# Antibody Fv edits against a helix-turn-helix domain protein

The starting design was an antibody Fv that lay across the helices and loops of a helix-turn-helix domain protein.

Target sequence: MYEKYAKRRDELGLTDYKVAQMSGVLTSTLSEWKKHYETDGQSGYQPKLKKISAIASVLGMSVTDFIN

Starting Fv: VH: QVQLQQPGAELVKPGASVKMSCKASGYTFTNALMTWVKQRPGQGLEWIGDIGTGSGNTNYNEKFKSKATLTVDTSSSTAYMQLRSLTSEDSAVYYCARLTAGSDPDNLLSIYWGQGTSVTVSS VL: DIVLTQSPVSLAVSLGQRATISCRASESVLKDRSLHMYWYQQKPGQAPKLLIYRASVLASGIPARFSGSGSRTDFTLTIHPVEADDVATYYCQQTAQEPPTFGGGTKLEIK

A model of the two together, with the target as the first chain:
């Protein structure tokens, strides 16, 4: 869920750039995720579970924190 | 606890290259951002660039793009910076700094700095 | 590049009093709904130590007598009460825009 990602990113004071650098996920993946959220699924895409897991690891979150 | 070990000093000749290390201990090496900073007496702090310790992805200050190369070796938990074509302007203390989010979801951003490597370029 | 201007260049403060250090950015450091401003303490011969991130959030292990505030371009580090251990140079840093840049530093002395 993009909302939980963005909230945690903001709590830590990280940018999408830093999250991408730390997680190995492409910055384009994060921007496409934001687009998917902002367009209510009309464009962009949501990262797959493997990428979600990598992002969660960097943010000190579990995958289940994103789902719930 | 996290420690970043840097060699204390490097003495080098003009025109040569130097490769300095930043060895991490006490934490998982990956999932971090390793940042390099230059400090000259009276000139403050300058960001050189950073590298994702797991991804190997680099980004450089344009000022240092032709001067510095950042790498990581995950098997030894060590980050490296190579400086090339050294001049007296490169004489400085060079710091590595590690950025992580910690393990606790409510925990704070953590940045820990190495002691710095003093590079002296002798003419 | 975002230029960070710190003031004063140096100050002397009596023990137990308040020290106030200003950092002004040439452009907003608000990005992704967060203020990307950091404060560091550097004692002579030592590496910088993180005091504050996100303009106002204390780093782990930093005493509550340190505080940060500000908005977009104008930021303040406050030390109250000042203790002898606080003799150092203080730097602000922005990471909102590349390259990340530092302020010129403010030297705090005890008077």
């Amino acid at each position: 869920m993009y909302e939980k990602y963005a909230k945690r990113r903001d709590e830590l004071g990280l940018t999408d750039y830093k999250v991408a650098q730390m997680s190995g996920v492409l910055t384009s993946t994060l921007s496409e995720w934001k687009k998917h959220y902002e367009t209510d699924g009309q464009s962009g895409y949501q990262p797959k579970l493997k990428k979600i897991s990598a992002i969660a690891s960097v943010l000190g979150m579990s995958v289940t924190d994103f789902i719930n | 606890q996290v420690q970043l070990q840097q060699p204390g000093a490097e003495l080098v000749k003009p025109g040569a290259s130097v490769k300095m290390s930043c060895k991490a201990s006490g934490y998982t090496f990956t999932n971090a951002l390793m940042t390099w900073v230059k400090q000259r007496p009276g000139q403050g702090l300058e960001w050189i660039g950073d590298i994702g310790t797991g991804s190997g992805n680099t980004n450089y200050n344009e000022k240092f793009k032709s001067k510095a190369t950042l790498t990581v070796d995950t098997s030894s938990s060590t980050a490296y910076m190579q400086l090339r074509s050294l001049t007296s302007e490169d004489s400085a203390v060079y710091y590595c700094a590690r950025l992580t989010a910690g393990s606790d979801p409510d925990n704070l951003l953590s940045i820990y700095w190495g002691q710095g490597t003093s590079v002296t370029v002798s003419s | 590049d975002i230029v960070l201007t710190q003031s004063p260049v140096s100050l002397a403060v009596s023990l137990g009093q308040r020290a106030t250090i200003s950092c002004r950015a040439s452009e907003s450091v608000l990005k992704d709904r967060s203020l990307h401003m950091y404060w560091y303490q550097q004692k002579p011969g030592q590496a910088p130590k993180l005091l504050i991130y996100r303009a106002s959030v204390l780093a782990s292990g930093i005493p509550a007598r340190f505080s940060g505030s500000g908005s977009r371009t104008d930021f303040t580090l406050t030390i109250h009460p000042v203790e002898a251990d606080d003799v150092a140079t203080y730097y602000c840093q922005q990471t909102a825009q590349e390259p990340p840049t530092f302020g010129g530093g403010t030297k705090l002395e005890i008077k």

Numbering runs sequentially along each chain. Binder residues are marked VH or VL, and all others belong to the target. All structures and binding effects described here were computed, not measured.

VH covered a largely nonpolar surface: VH L33 and VH L99 met M22, VH A101 met L12 and L59, and VH N31 reached S57 and V58. VL followed the stretch from R9 to K18, making several hydrogen bonds to its backbone. Each step was compared with the reference, the best design up to that point.

## Step 1: VH N57K, VH L99F and VL R33D

VH N57 grazed A20 and Q21, VH L99 packed against M22, and VL R33 brushed D10. The three edits were predicted to weaken binding. VH K57 made a backbone hydrogen bond to Q21, but the phenylalanine traded M22 for L14 and the aspartate found no lasting partner. The ring may have fitted poorly where leucine had sat.

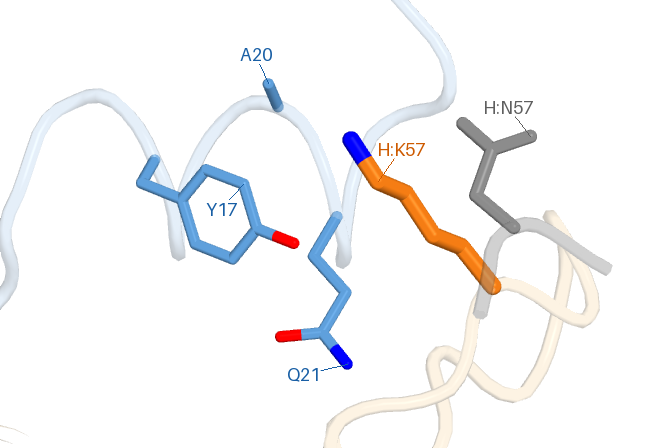
VH N57K beside target Y17, A20 and Q21, with the old side chain gray, the new one orange and target residues blue. These views use one predicted model apiece and draw its polar contacts as dashes; some don't hold up in repeat predictions, and the text doesn't count them.

## Step 2: VH P105E, VH L109R and VL T95D

VH P105 had no lasting contact, VH L109 skimmed L12 and L14, and VL T95 hydrogen-bonded to K18. This variant scored below the reference. VL D95 formed a salt bridge with K18, while VH R109 bonded to the backbone of L12 and G13 but brought its positive charge near K18. That repulsion, and the loss of VH L99 packing on M22, may have outweighed the gains.

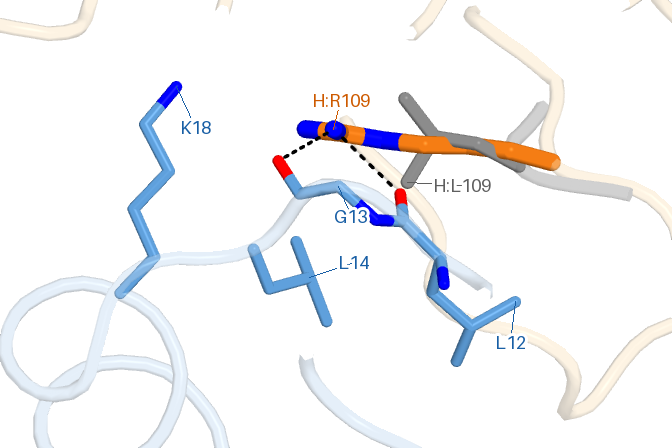
VH L109R with target L12, G13, L14 and K18.

## Step 3: VH F29S, VH N31F and VH G54Y

VH N31 hydrogen-bonded to S57 and leaned on V58, while VH F29 and VH G54 had no steady partners. The result was a better predicted binder, and it became the reference. VH F31 spread across A54, S57 and V58, VH Y54 settled against S23, and VH S29 made no lasting contact. Surface buried by the two rings probably more than repaid the lost hydrogen bond, though neither was tested alone.

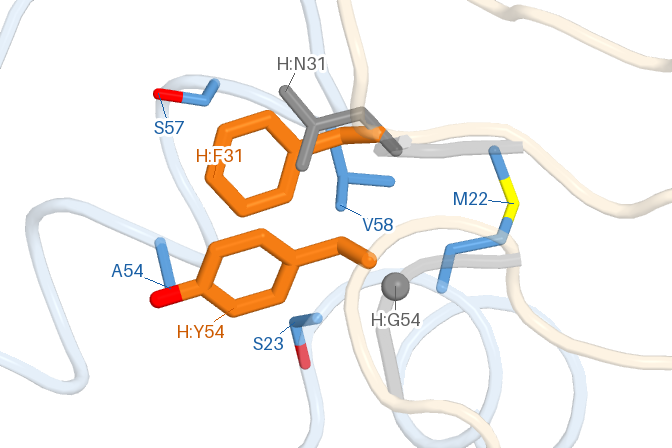
VH N31F and VH G54Y with target M22, S23, A54, S57 and V58.

## Step 4: VH A101V, VL T95S and VL Q97T

In the new reference, VH A101 touched only L12, VL T95 bonded to K18, and VL Q97 had no steady contact. Together the edits were predicted to strengthen binding, and all three were carried forward. Valine reached both L12 and L59, and serine kept the K18 bond. VH L99 also gained L14, and VH N107 bonded to the G60 backbone. Better filling of the space among the target's leucines is a plausible explanation.

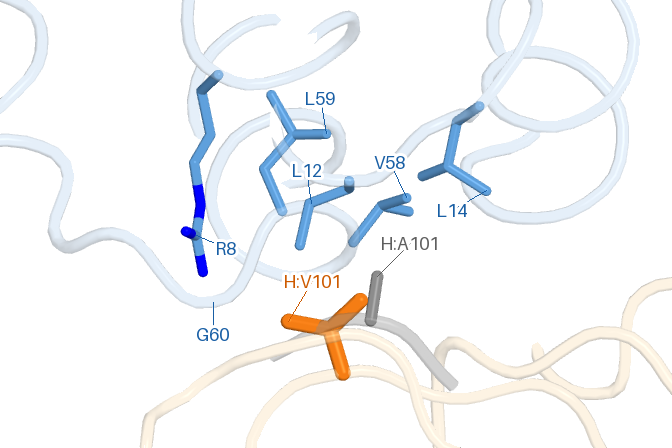
VH A101V with target R8, L12, L14, V58, L59 and G60.

## Step 5: VH F31K, VH L33I and VH L109Y

VH F31 covered A54, S57 and V58, VH L33 lay against K18 and M22, and VH L109 against L14. Replacing them gave a poorer predicted binder. The isoleucine added Q21 and the tyrosine bonded to K18, but the lysine retained only V58, and VH V101 lost L59. Thinner packing on that helix may have been the cost.

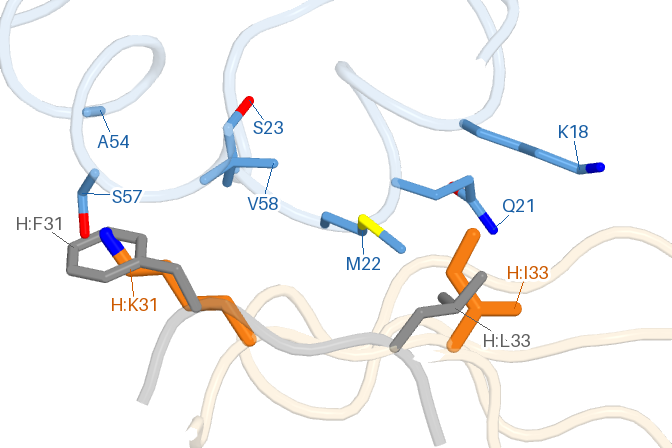
VH F31K and VH L33I with target K18, Q21, M22, S23, A54, S57 and V58.

## Step 6: VH D50T, VH S55T and VH N57D

All three original residues hydrogen-bonded to Q21, and VH D50 also bonded to and packed against Y17. The edited Fv scored below the reference. Every replacement still bonded to Q21, but the threonine at VH 50 let go of Y17, and VH L99 lost K18. Holding Q21 was apparently not enough.

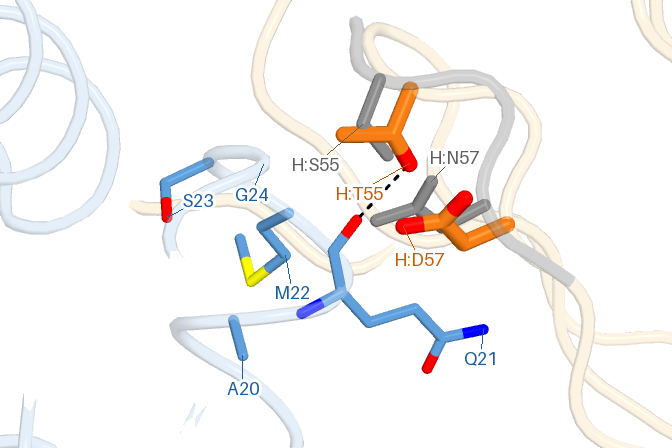
VH S55T and VH N57D with target A20, Q21, M22, S23 and G24.

## Step 7: VH V101I, VL R33T and VL S34Y

VH V101 sat against L12 and L59, VL R33 formed a salt bridge with D10, and VL S34 grazed D10. This combination was predicted to weaken binding greatly. Isoleucine kept both leucine contacts and tyrosine packed on D10. However, the salt bridges from VL R33 to D10 and VL D32 to R9 vanished, as did the bond from VL H36 to G13. The damage therefore seemed to lie mainly in VL.

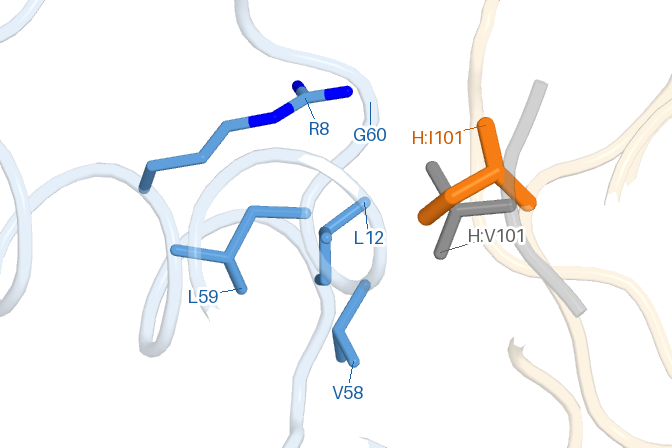
VH V101I with target R8, L12, V58, L59 and G60.

## Step 8: VH S29P, VL D32L and VL R54F

VH S29 brushed S57, and VL D32 paired with R9. VL R54 packed on E11 and G13 and bonded to the E11 backbone. The variant was a poorer predicted binder. The leucine moved to T15, the phenylalanine lay on L12 and G13, and two VH hydrogen bonds to Y17 disappeared. Nonpolar side chains could not reproduce the salt bridge or backbone bond, which probably mattered.

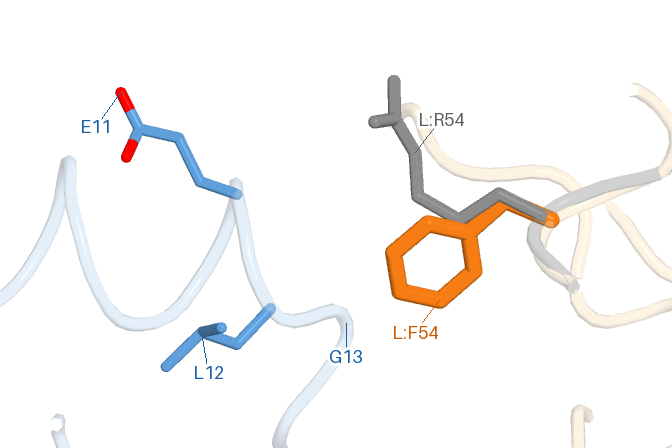
VL R54F with target E11, L12 and G13, the old binder laid onto the new pose.

## Step 9: VH N57T, VH L108I and VL Y53N

VH N57 bonded to Q21 through its backbone. VH L108 lightly touched R8 and L12, and the framework residue VL Y53 skimmed E11 and L12. These edits scored below the reference. Threonine kept the bond and added packing on Q21, while the other two only grazed L12. Local contacts explain little here, although VH D50 lost Y17 and VH L99 lost L14.

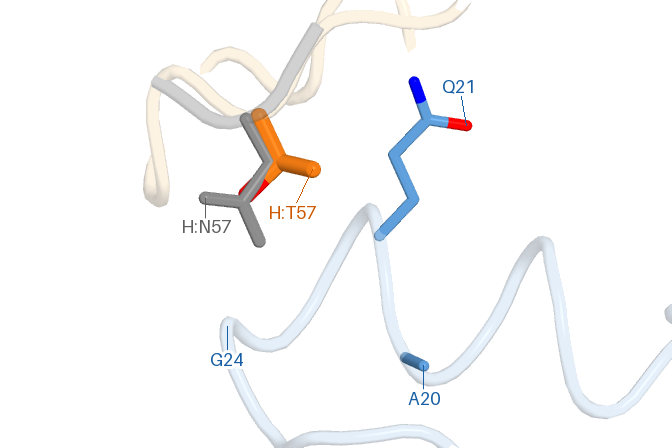
VH N57T with target A20, Q21 and G24.

## Step 10: VH L99F, VL Y53K and VL E98I

VH L99 nestled among L14, K18 and M22, VL Y53 grazed E11 and L12, and VL E98 rested on Y17. A far poorer predicted binder resulted. Isoleucine stayed on Y17, but lysine found no partner and phenylalanine barely reached M22. VH N107 also lost its bonds to R8 and G60. As in step 1, the ring seemed a poor match for leucine's site.

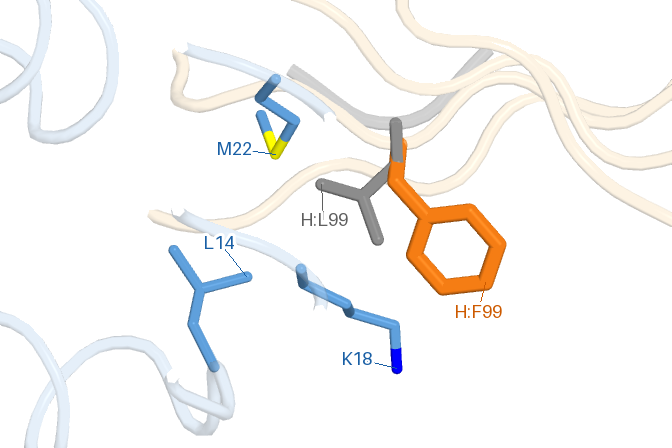
VH L99F with target L14, K18 and M22.

## Step 11: VH N57P, VL S34D and VL S95N

VH N57 held Q21 by a backbone bond, VL S34 brushed D10, and VL S95 bonded to K18. The set was predicted to weaken binding. Proline kept the backbone bond, presumably through its carbonyl, while aspartate grazed D10 and G13. Asparagine failed to bond to K18, VH S55 released Q21, and VL D32 lost its salt bridge. Those polar losses likely added up.

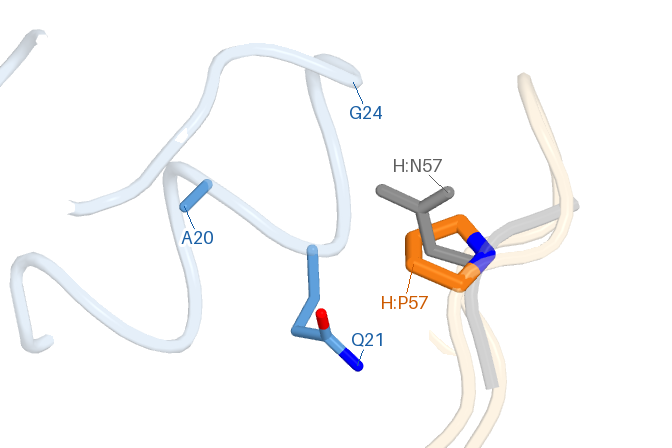
VH N57P with target A20, Q21 and G24.

## Step 12: VH S29D, VH L108W and VL S95T

VH S29 skimmed S57, VH L108 skimmed R8 and L12, and VL S95 bonded to K18. The new design scored below the reference. Tryptophan packed against R8, E11 and L12, and threonine preserved the K18 bond. Yet VH D50 lost packing on Y17, VH L99 lost L14, and the R9 salt bridge broke. The bulky ring may have gained its contacts by unsettling others.

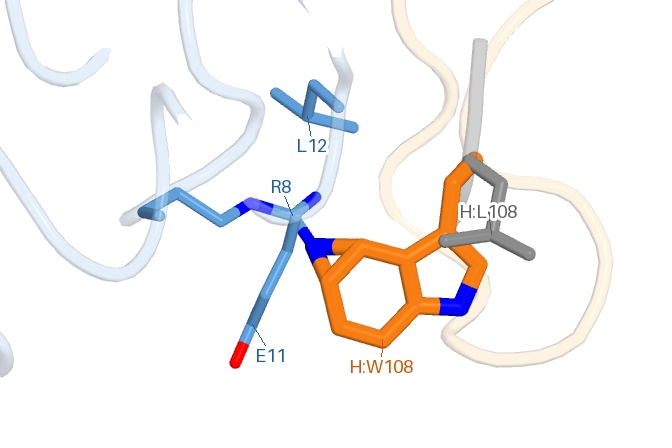
VH L108W with target R8, E11 and L12.

## Step 13: VH L33P, VH G52Y and VL D32E

VH L33 packed on K18 and M22, VH G52 grazed Q21, and VL D32 paired with R9 while lying near the like-charged D16. Binding was predicted to weaken sharply. Tyrosine covered K18, Q21 and M22, but proline kept only M22, and VH D50 abandoned Y17 and Q21 for K18. Glutamate lost the R9 salt bridge and stayed near D16. The tyrosine may have crowded an already occupied site.

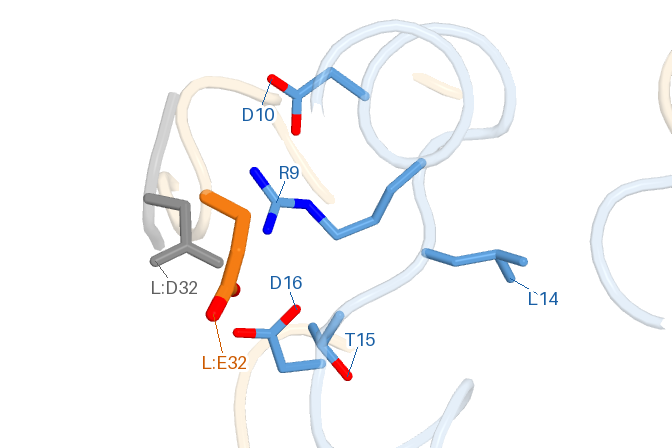
VL D32E with target R9, D10, L14, T15 and D16.

## Step 14: VH A32I, VH L99M and VL R54Y

VH A32 brushed M22, VH L99 packed among L14, K18 and M22, and VL R54 held E11 and G13. This variant scored far below the reference. Its placement on the target was too uncertain for contacts to be read, so the cause remained unresolved.

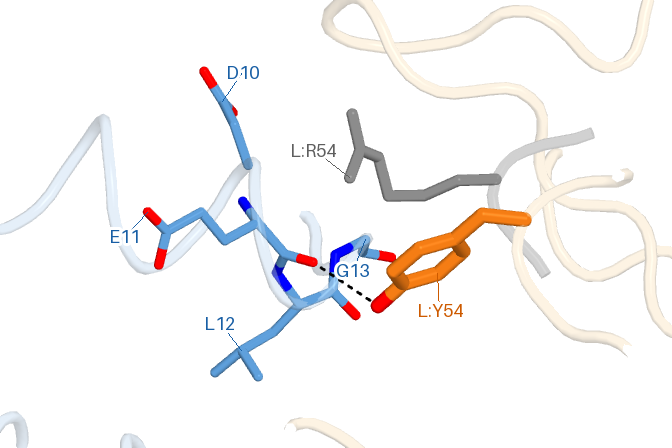
VL R54Y with target D10, E11, L12 and G13.

## Step 15: VH F31L, VH L33M and VL S95D

VH F31 lay over A54, S57 and V58, VH L33 over K18 and M22, and VL S95 bonded to K18. The edits produced a poorer predicted binder. Leucine exchanged S57 for S23, methionine exchanged M22 for Q21, and VH Y54 lost S23. Aspartate formed a salt bridge with K18, as in step 2, but this apparently could not offset the altered packing.

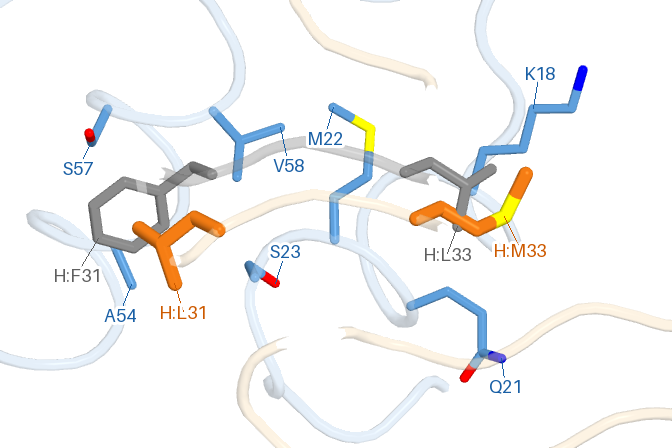
VH F31L and VH L33M with target K18, Q21, M22, S23, A54, S57 and V58.

## Step 16: VH L33H, VH D50E and VH T58I

VH L33 touched K18 and M22, VH D50 bonded to Y17 and Q21, and VH T58 grazed Q21. Changing them was predicted to weaken binding substantially. Histidine kept the packing and bonded to K18, while the longer glutamate paired with K18 instead of Y17 and Q21. VH F31 also slipped off A54 and S57. Drawing both side chains toward the lysine may have shifted VH.

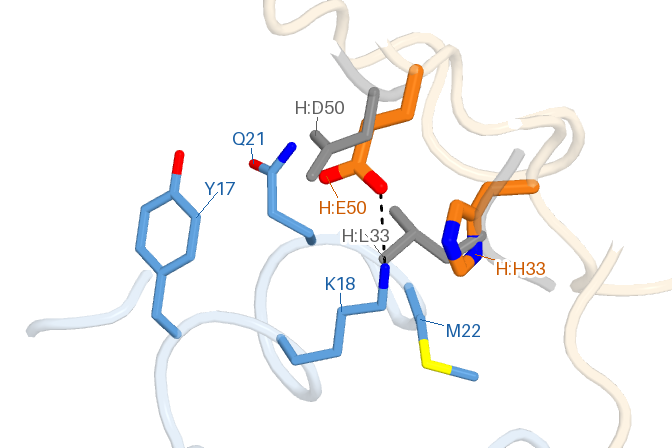
VH L33H and VH D50E with target Y17, K18, Q21 and M22.

## Step 17: VH N57R, VH L99S and VL E98D

VH N57 bonded to Q21, VH L99 packed on L14, K18 and M22, and VL E98 lay on Y17. The trio scored below the reference. Arginine added bonds to the backbone of A20, G24 and V25, but serine barely reached M22 and the shorter aspartate lost Y17. New bonds at the edge probably could not replace central packing.

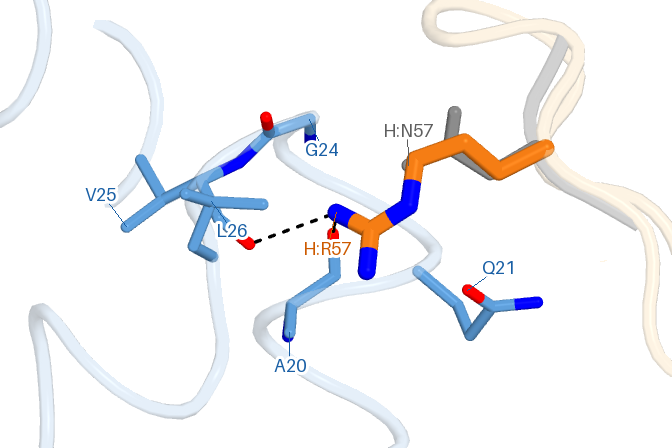
VH N57R with target A20, Q21, G24, V25 and L26.

## The final design

The best design came from step 4. It carried VH F29S, N31F, G54Y and A101V with VL T95S and Q97T. It was a far better predicted binder than the start, and its interface was modelled with confidence.

Final Fv: VH: QVQLQQPGAELVKPGASVKMSCKASGYTSTFALMTWVKQRPGQGLEWIGDIGTYSGNTNYNEKFKSKATLTVDTSSSTAYMQLRSLTSEDSAVYYCARLTVGSDPDNLLSIYWGQGTSVTVSS VL: DIVLTQSPVSLAVSLGQRATISCRASESVLKDRSLHMYWYQQKPGQAPKLLIYRASVLASGIPARFSGSGSRTDFTLTIHPVEADDVATYYCQQSATEPPTFGGGTKLEIK

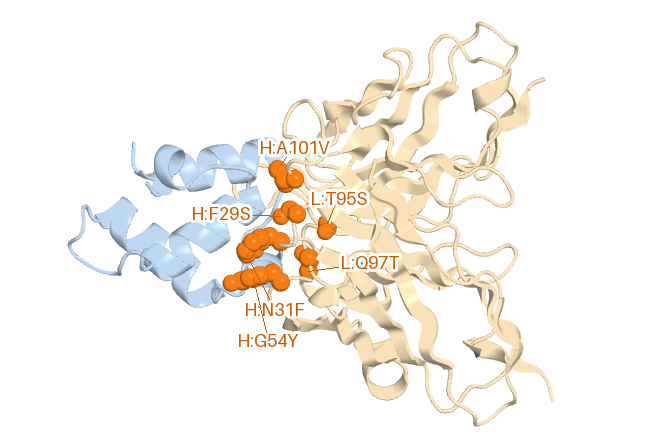
The whole final complex, with the target pale blue, the binder pale orange and side chains that differ from the start as orange spheres.

## What the target wants from a binder

Because edits always came in threes, preferences at single positions are inferences. The predictions favored a well-fitted nonpolar center: leucines at VH 33 and VH 99 against K18 and M22, the latter also reaching L14, and valine at VH 101 against L12 and L59. Beside it, they favored aromatic rings at VH 31, over A54, S57 and V58, and at VH 54, on S23.

The preferred polar partners were aspartate at VH 50 for Y17 and Q21, and a small hydroxyl side chain at VL 95 for K18. Along the VL edge, the predictions favored VL D32 and VL R33 pairing with R9 and D10, and VL H36 and VL R54 bonding to the backbone of G13 and E11. VH 57 kept its backbone bond to Q21 with every side chain tried, though no replacement belonged to an improved design.

The predictions argued against replacing VH L99, dismantling the VL charge pairs, or pursuing salt bridges to K18, which appeared only in designs that scored lower. Added contacts generally failed to pay when the hold on Y17 or the central packing was lost.